# Edits to a nanobody directed at MerR

Target, MerR from Enterococcus faecalis: MTTRTNPYDPKNSNLIKIGSNLKRLRNKKKLSIETFSEKVSLSSKSISNYERGLNLISIESIIRIHESGLFEEYNLLDLFQILIIDVFDSSEK

Starting nanobody, numbered sequentially along the chain: QVQLQESGGGLVQPGGSLRLSCAASGSSISDYFMGWYRQPPGKQREWVATIGLFGGTQYADSVKGRFAISRDNAKNTVYLQMNDLKPEDTAVYYCNADNSEEESWGQGTQVTVSS

Modelled complex:
Amino acid sequence: MTTRTNPYDPKNSNLIKIGSNLKRLRNKKKLSIETFSEKVSLSSKSISNYERGLNLISIESIIRIHESGLFEEYNLLDLFQILIIDVFDSSEK
Amino acid sequence: QVQLQESGGGLVQPGGSLRLSCAASGSSISDYFMGWYRQPPGKQREWVATIGLFGGTQYADSVKGRFAISRDNAKNTVYLQMNDLKPEDTAVYYCNADNSEEESWGQGTQVTVSS
């Protein structure tokens, strides 16, 4: 008898993927969580919780990241693509 | 697993033009943010231009109005048209592909602007 396995908790998997993408953005700038948080005007706790998949990053947080000027190579839509849309792409990977 | 190969660099006089190409293989570029970076002699690599998934472009202030990034998905290739070149544009130019899963870099192509 095989029970179907749950290969992932959907909530945790999506939040973990979003957090990983945020961490990749921070690492591209080679910044610590503390320095990154200061530059984007968010608390270090918020950034840490987002990166660890404990909280879903808010639209306001994404906008603050954009308005910080830290990522000149990306417009706001690009940041939403990287952090949100890519994670929920139904084409699976 | 996208692999990138730049070409089109060379020696050009100030005021001249040059077109760089970045040929991609291994995956379609349609799912990647594509970009150009450059490393001037003795300096850190700096961002030049990005073209997004929906065709939006962004440029560093130093190249706005002179450089144009574009993509041709049928040829799996990204271009950087460089006009009104200045000695300050002398650098190794690198192609970059980035998405939510990976980032890839080309090996670079030298652009030298000198009289």
């Amino acid at each position: 008898m095989t029970t179907r396995t749950n290969p992932y908790d959907p909530k945790n998997s999506n939040l973990i993927k979003i957090g990983s993408n945020l961490k990749r953005l921070r690492n591209k700038k080679k910044l610590s969580i503390e320095t990154f948080s200061e530059k984007v005007s968010l608390s270090s706790k918020s950034i840490s919780n987002y990166e660890r998949g404990l909280n879903l990053i808010s639209i306001e947080s994404i906008i603050r990241i954009h308005e910080s000027g830290l990522f000149e190579e990306y417009n706001l839509l690009d940041l939403f693509q990287i952090l949100i849309i890519d994670v929920f792409d139904s084409s699976e990977k | 697993q996208v692999q990138l190969q730049e070409s089109g660099g060379g020696l050009v006089q100030p005021g001249g033009s040059l077109r760089l190409s970045c040929a991609a293989s291994g995956s379609s570029i349609s799912d990647y943010f594509m970009g150009w970076y450059r490393q001037p002699p003795g300096k850190q690599r700096e961002w030049v231009a990005t073209i997004g998934l929906f065709g939006g472009t962004q440029y560093a202030d130093s190249v706005k109005g002179r450089f144009a990034i574009s993509r041709d998905n049928a040829k799996n290739t990204v271009y950087l048209q460089m006009n009104d070149l200045k000695p300050e544009d002398t650098a190794v130019y690198y192609c970059n592909a980035d998405n939510s899963e990976e980032e890839s870099w080309g090996q670079g192509t030298q652009v030298t602007v000198s009289s």

Structures and effects alike are computed rather than measured, each effect coming from a comparison of predicted interfaces.

Mutant 1. Q58Y with E101Q gives a predicted loss against the starting design, which remains the running best. Before the edits, the binder's Gln58 in CDR2 rests against target Glu73, and its Glu101 in CDR3 only grazes target Arg24. The mutant cannot be placed reliably on the target, so contacts do not explain the loss.

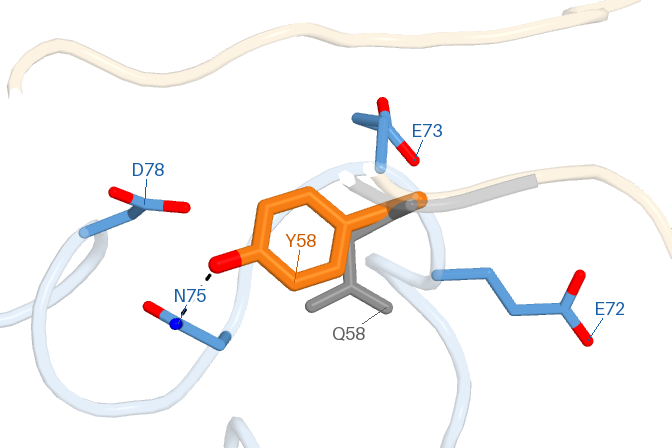
The Q58Y edit near target Glu72, Glu73, Asn75 and Asp78, with the old side chain gray, the new one orange and target residues blue. In every panel, a dashed line is a polar contact in that particular model; the text follows the consensus of the predictions, so the two can differ.

Mutant 2. The combination of T50I, L53I, F54L and E101D is computed to be unfavorable. In CDR2, Thr50 originally hydrogen-bonds to the backbone of target Glu73, while Leu53 and Phe54 lie against target Gln81 and Leu77. Isoleucine lacks the threonine hydroxyl, which may matter, but the new complex is too uncertain to identify a cause.

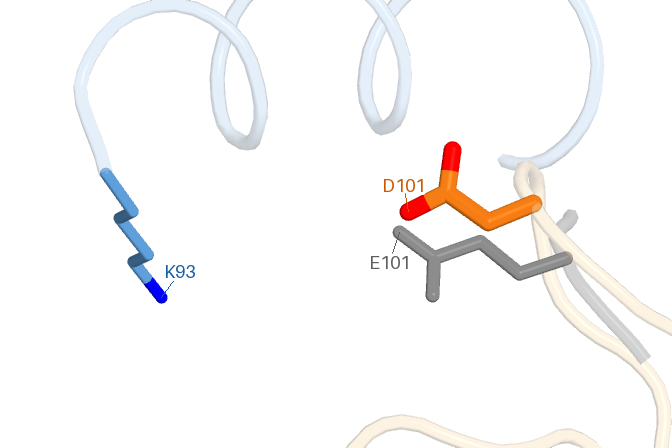
The E101D edit, shown with target Lys93.

Mutant 3. F33Y, F54Y, S100T and E101D are together predicted to be harmless, and the starting design is kept. Tyr33 in CDR1 covers the same target patch as phenylalanine: Tyr74, Asp78, Gln81 and Ile82. Tyr54 leaves target Leu77 and merely brushes Gln81, whereas Thr100 in CDR3 adds target Asn21 to its contact with Asp86. Asp101 stays marginal. Small gains and losses may cancel.

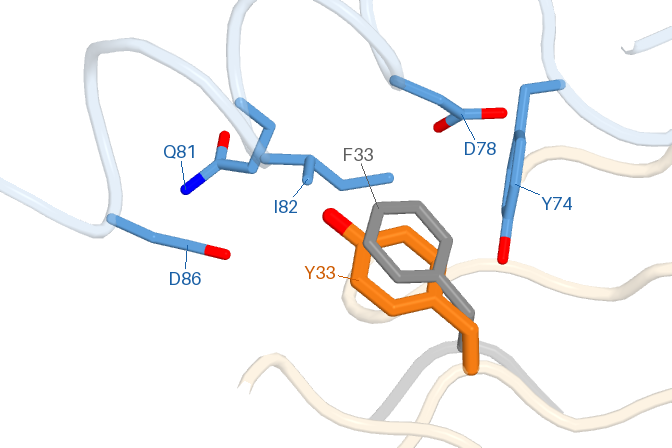
The F33Y edit beside target Tyr74, Asp78, Gln81 and Ile82.

Mutant 4. L53V with S100N yields a predicted gain and becomes the running best. Ser100 only leans on target Asp86, but Asn100 hydrogen-bonds to the target's Asn21 and Arg24 and reaches Ile82. Its amide can both donate and accept hydrogen bonds, which suits this polar stretch of helix. Binder Glu101 also gains a salt bridge to target Lys17, while Asn99 loses a backbone hydrogen bond to Arg24. Val53 makes no lasting contact, so Asn100 is the likelier contributor, although it is not tested alone.

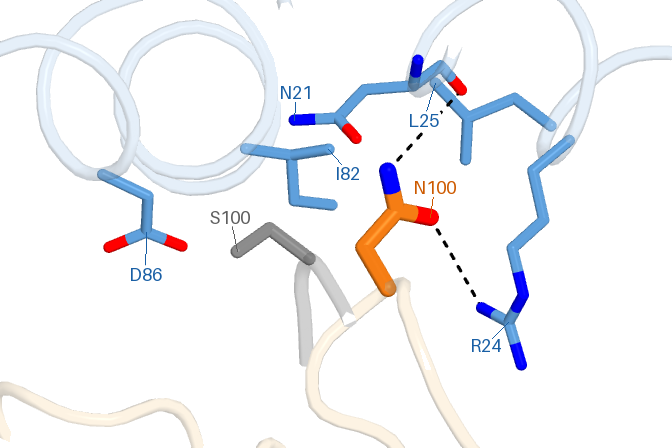
The S100N edit among target Asn21, Arg24, Ile82 and Asp86.

Mutant 5. With F54Y, N100Q, E101I and E103K, the nanobody is a poorer predicted binder. Gln100, one methylene longer, still touches target Asn21 and Ile82 but loses the hydrogen bonds. Ile101 and Lys103 give up salt bridges to target Lys17 and Lys28, and Lys103 brings like charges close together. Position 54 contacts target Gln81 with either ring, so the loss probably arises in CDR3.

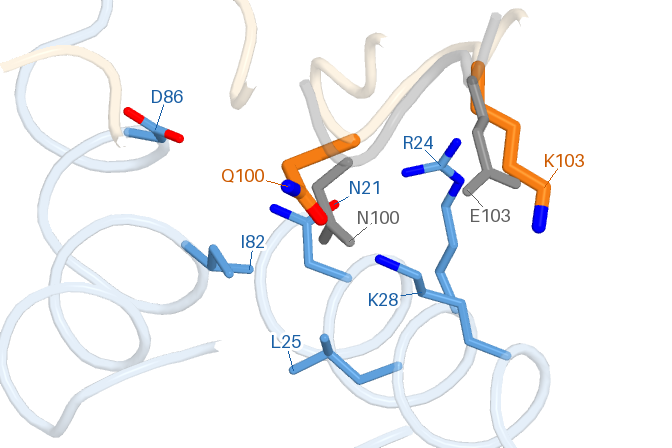
The N100Q and E103K edits near target Asn21, Arg24, Lys28 and Ile82.

Mutant 6. F33Y, T50V, F54S and D98S leave predicted binding about level and are not retained. The binder, however, sits differently. Tyr33 moves to target Lys17 and Ser20, Val50 lies against Ser13 and Ile16, and Ser54 hydrogen-bonds to Lys23. Losing the Thr50 hydroxyl and the salt bridges from Asp98 to target Arg24 and Lys28 may release the original placement. The level outcome therefore does not show that the original site tolerates these edits.

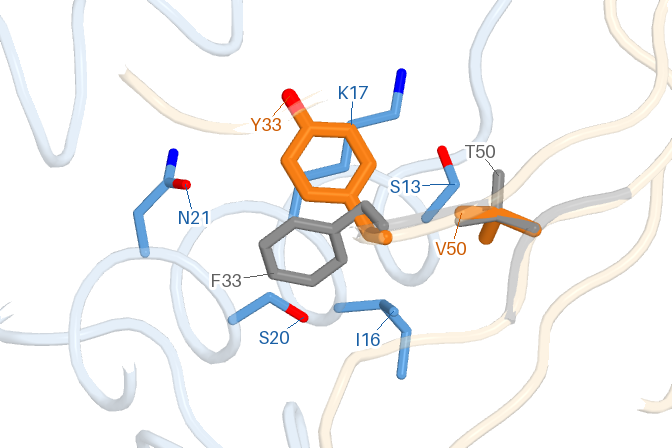
The F33Y and T50V edits near target Ser13, Ile16, Lys17 and Ser20, with the old binder superimposed on the new pose.

Mutant 7. D31R, F33I, N99K and E101S produce a large predicted gain, and all four pass into the running best. Asp31 in CDR1 has no steady partner, whereas Arg31 forms a salt bridge with target Asp89. Ile33 covers the same four target residues as phenylalanine with less bulk, and Lys99 skims target Asp86, Asp89 and Ser91. Ser101 trades the bridge to target Lys17 for a hydrogen bond to the Asn21 backbone and packing against Asn21 and Arg24.

Elsewhere, binder Asp98 loses its bridge to target Arg24 but hydrogen-bonds to Tyr74, and the backbone of binder Asn100 bonds to Arg24. Better charge matching with the target's acidic end and a closer CDR3 fit are plausible reasons, but no edit is isolated.

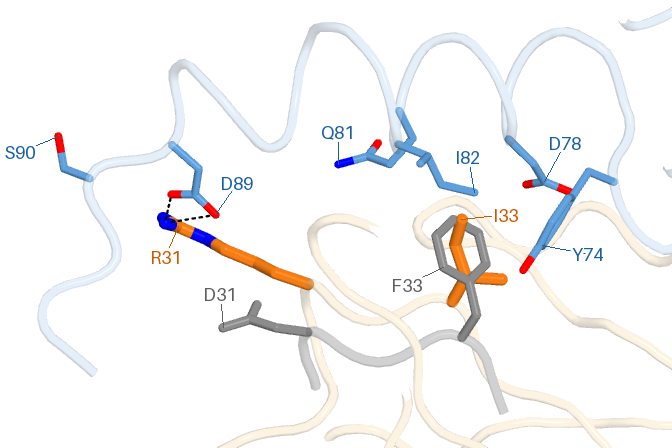
The F33I and D31R edits with target Tyr74, Asp78, Gln81, Ile82 and Asp89.

Mutant 8. Q58N with S101R is predicted to be harmful and is dropped. Asn58 gains a hydrogen bond to the backbone of target Glu73 but no longer reaches Asn75. Arg101 still touches target Asn21, yet loses the serine's hydrogen bond and its contact with Arg24. A long, positive side chain probably fits badly beside that target arginine.

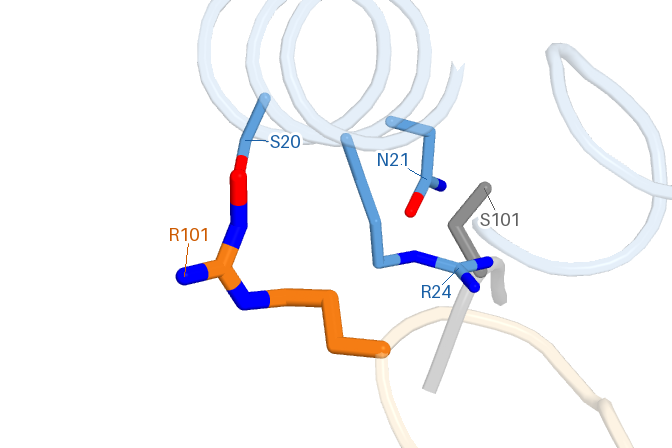
The S101R edit near target Ser20, Asn21 and Arg24, with the old binder overlaid on the new pose.

Mutant 9. Restoring two starting residues through I33F and S101E causes a large predicted loss. Phe33 touches the same target residues as isoleucine, while Glu101 leaves target Asn21 and Arg24 to hydrogen-bond with Ser20. The backbone bond from binder Asn100 to target Asp86 also goes, as does some packing by binder Arg31 and Val53. At least one of Ile33 and Ser101 thus matters, and the contacts point more toward Ser101.

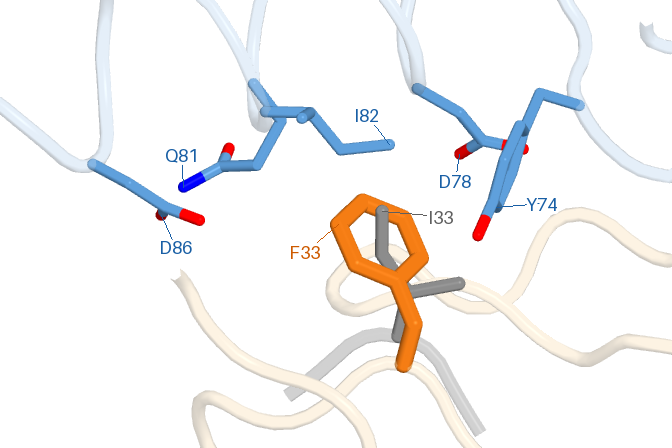
The I33F edit beside target Tyr74, Asp78, Gln81 and Ile82.

Mutant 10. I29V, Q58R, D98E and N100G are computed to be neutral overall, so the running best stands. Position 29 stays out of contact, and Arg58 hydrogen-bonds to the backbone of target Glu72. The longer Glu98 bridges both target Arg24 and Lys28 while keeping the bond to Tyr74. Gly100 gives up the contacts with target Asn21 but preserves backbone bonds to Arg24 and Asp86. The bridge from binder Arg31 to target Asp89 disappears, a loss the new contacts may offset.

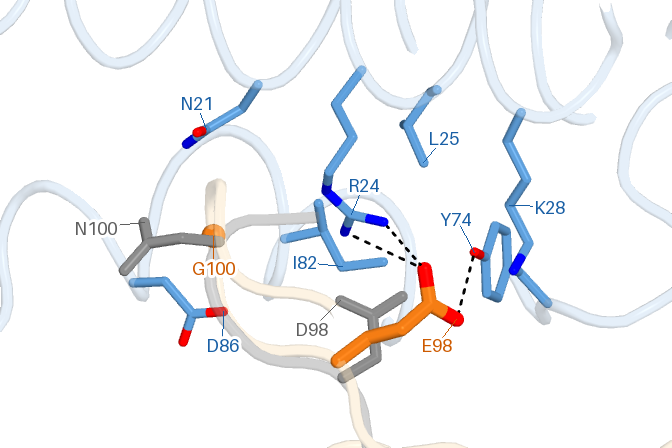
The N100G and D98E edits with target Asn21, Arg24, Lys28, Tyr74 and Asp86.

Mutant 11. R31D, V53L, N100S and S101E, all returns to the starting sequence, make a much poorer predicted binder. Asp31 loses target Asp89, while Leu53 meets Gln81 as valine does. Ser100 still hydrogen-bonds to target Asn21 but loses the backbone bond to Arg24. Glu101 shifts toward target Lys17, and binder Glu102 loses its salt bridge to Arg24. Ile33 and Lys99, both still present, cannot sustain the earlier gain by themselves.

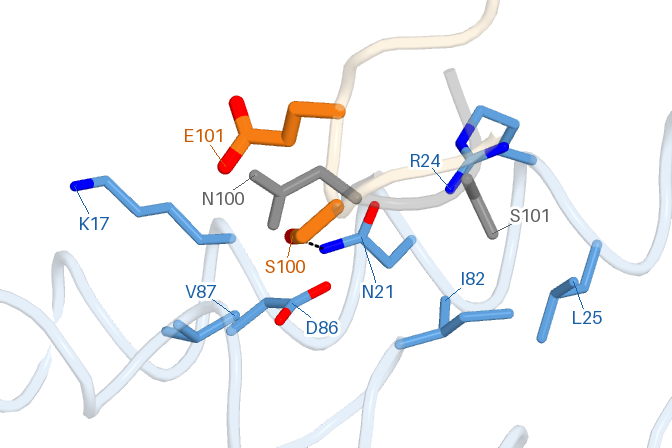
The N100S and S101E edits near target Lys17, Asn21, Arg24 and Asp86.

Mutant 12. A large predicted loss follows S27D, T50I, V53P and N100F. Ser27 in CDR1 has no steady target contact to lose. The other edits remove the Thr50 hydroxyl, put a rigid proline where Val53 meets target Gln81, and replace the Asn100 amide with a bulky ring. Any of these could interfere, but no dependable complex emerges to distinguish them.

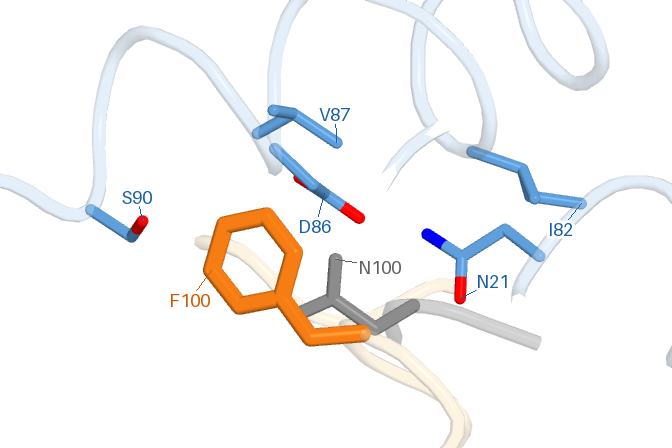
The N100F edit near target Asn21, Ile82, Asp86 and Val87.

Mutant 13. K99R with N100G makes little predicted difference and is not carried forward. Arg99 turns a glancing contact with target Asp86 into a salt bridge. Gly100 keeps only its backbone bond to target Arg24, and binder Ser101 moves from Asn21 to hydrogen-bond with Asp86. The loop appears to exchange one set of polar contacts for another of similar value.

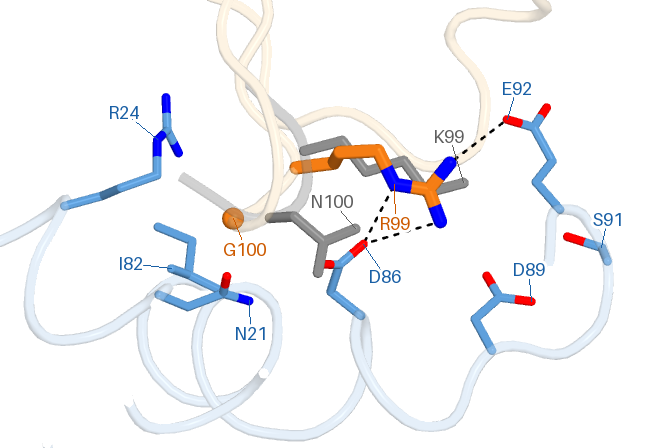
The N100G and K99R edits with target Asn21, Arg24 and Asp86.

Mutant 14. I33L, G56T, D98N and N100L are computed to be strongly unfavorable. Thr56 in CDR2 gains a hydrogen bond to target Asn75, but Leu33 loses Gln81, and uncharged Asn98 keeps the bond to Tyr74 without the bridge to Lys28. Leu100 packs broadly, reaching target Leu25, Ile82 and Leu83, yet loses the bonds to Asn21 and Asp86. Binder Ser101 also leaves target Asn21 and Arg24. Extra hydrophobic contact apparently fails to replace the polar network.

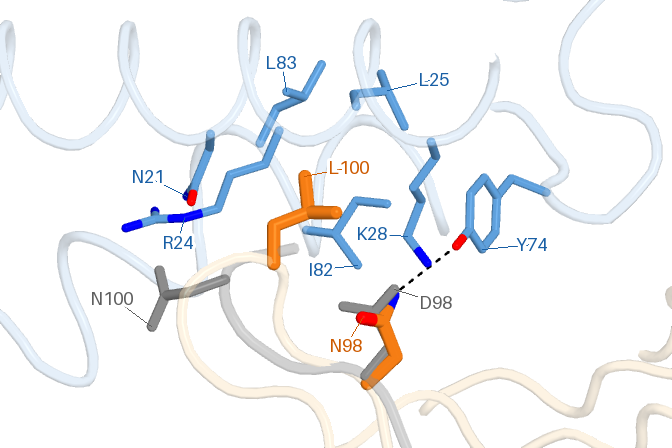
The N100L and D98N edits among target Asn21, Arg24, Leu25, Lys28, Tyr74 and Ile82.

Mutant 15. The set R31H, T50W, K99R and N100I is predicted to be very harmful. Histidine, mostly uncharged, is a poorer partner for target Asp89, and tryptophan and isoleucine put hydrophobic bulk where Thr50 and Asn100 form hydrogen bonds. Arg99 is tolerated in mutant 13 and so is less suspect. The modelled placement is unreliable, leaving these explanations tentative.

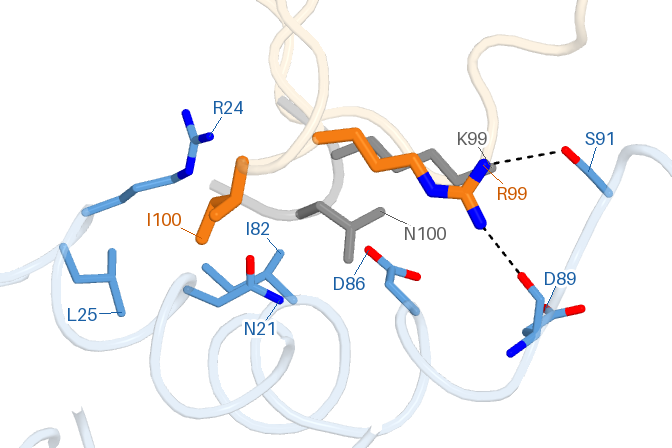
The N100I and K99R edits near target Asn21, Arg24, Asp86 and Asp89.

Mutant 16. I33L with N100K brings a large predicted loss. Leu33 keeps target Asp78 and Ile82 but loses Tyr74 and Gln81. Lys100 retains its backbone bonds and forms a salt bridge with target Glu92, yet it leaves Asn21, as does binder Ser101. Binder Asp98 regains its bridge to target Arg24 but loses the bond to Tyr74. Added salt bridges do not appear to compensate for the contacts lost.

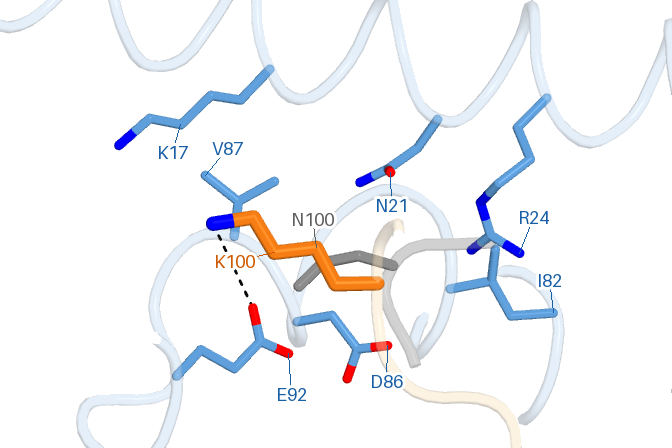
The N100K edit with target Asn21, Arg24, Asp86 and Glu92.

The best design overall is mutant 7, carrying D31R, F33I, L53V, N99K, S100N and E101S. It is a far better predicted binder than the starting design, and its interface is modelled with confidence.

Final sequence: QVQLQESGGGLVQPGGSLRLSCAASGSSISRYIMGWYRQPPGKQREWVATIGVFGGTQYADSVKGRFAISRDNAKNTVYLQMNDLKPEDTAVYYCNADKNSEESWGQGTQVTVSS

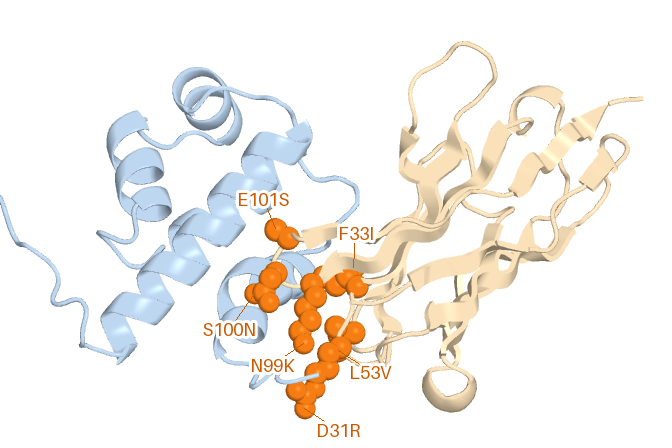
The whole final complex, with the target pale blue, the binder pale orange and side chains that differ from the start shown as orange spheres.

Against MerR, the predictions favor a polar CDR3 with compact side chains at positions 100 and 101. Binder Asn100 and Ser101 engage target Asn21 and Arg24, and the backbone at 100 also holds Asp86. Glycine is tolerated at 100 alongside other edits. Acidic side chains at binder positions 98, 102 and 103 suit target Arg24 and Lys28, while basic ones at 31 and 99 face target Asp89 and Asp86.

Outside CDR3, the favored design has Ile33 on the target patch of Tyr74, Asp78, Gln81 and Ile82, with Val53 and Phe54 against target Gln81 and Leu77. Framework Trp47, together with Thr50 and Gln58, covers the target loop around Glu73. Every mutant lacking Thr50 either moves or cannot be placed reliably, so its hydroxyl is worth keeping.

The predictions argue against long or hydrophobic side chains at binder position 100, arginine or glutamate in place of Ser101, leucine at 33, and loss of negative charge opposite target Lys28. Because every mutant combines edits, these preferences are inferences from recurring patterns and contacts.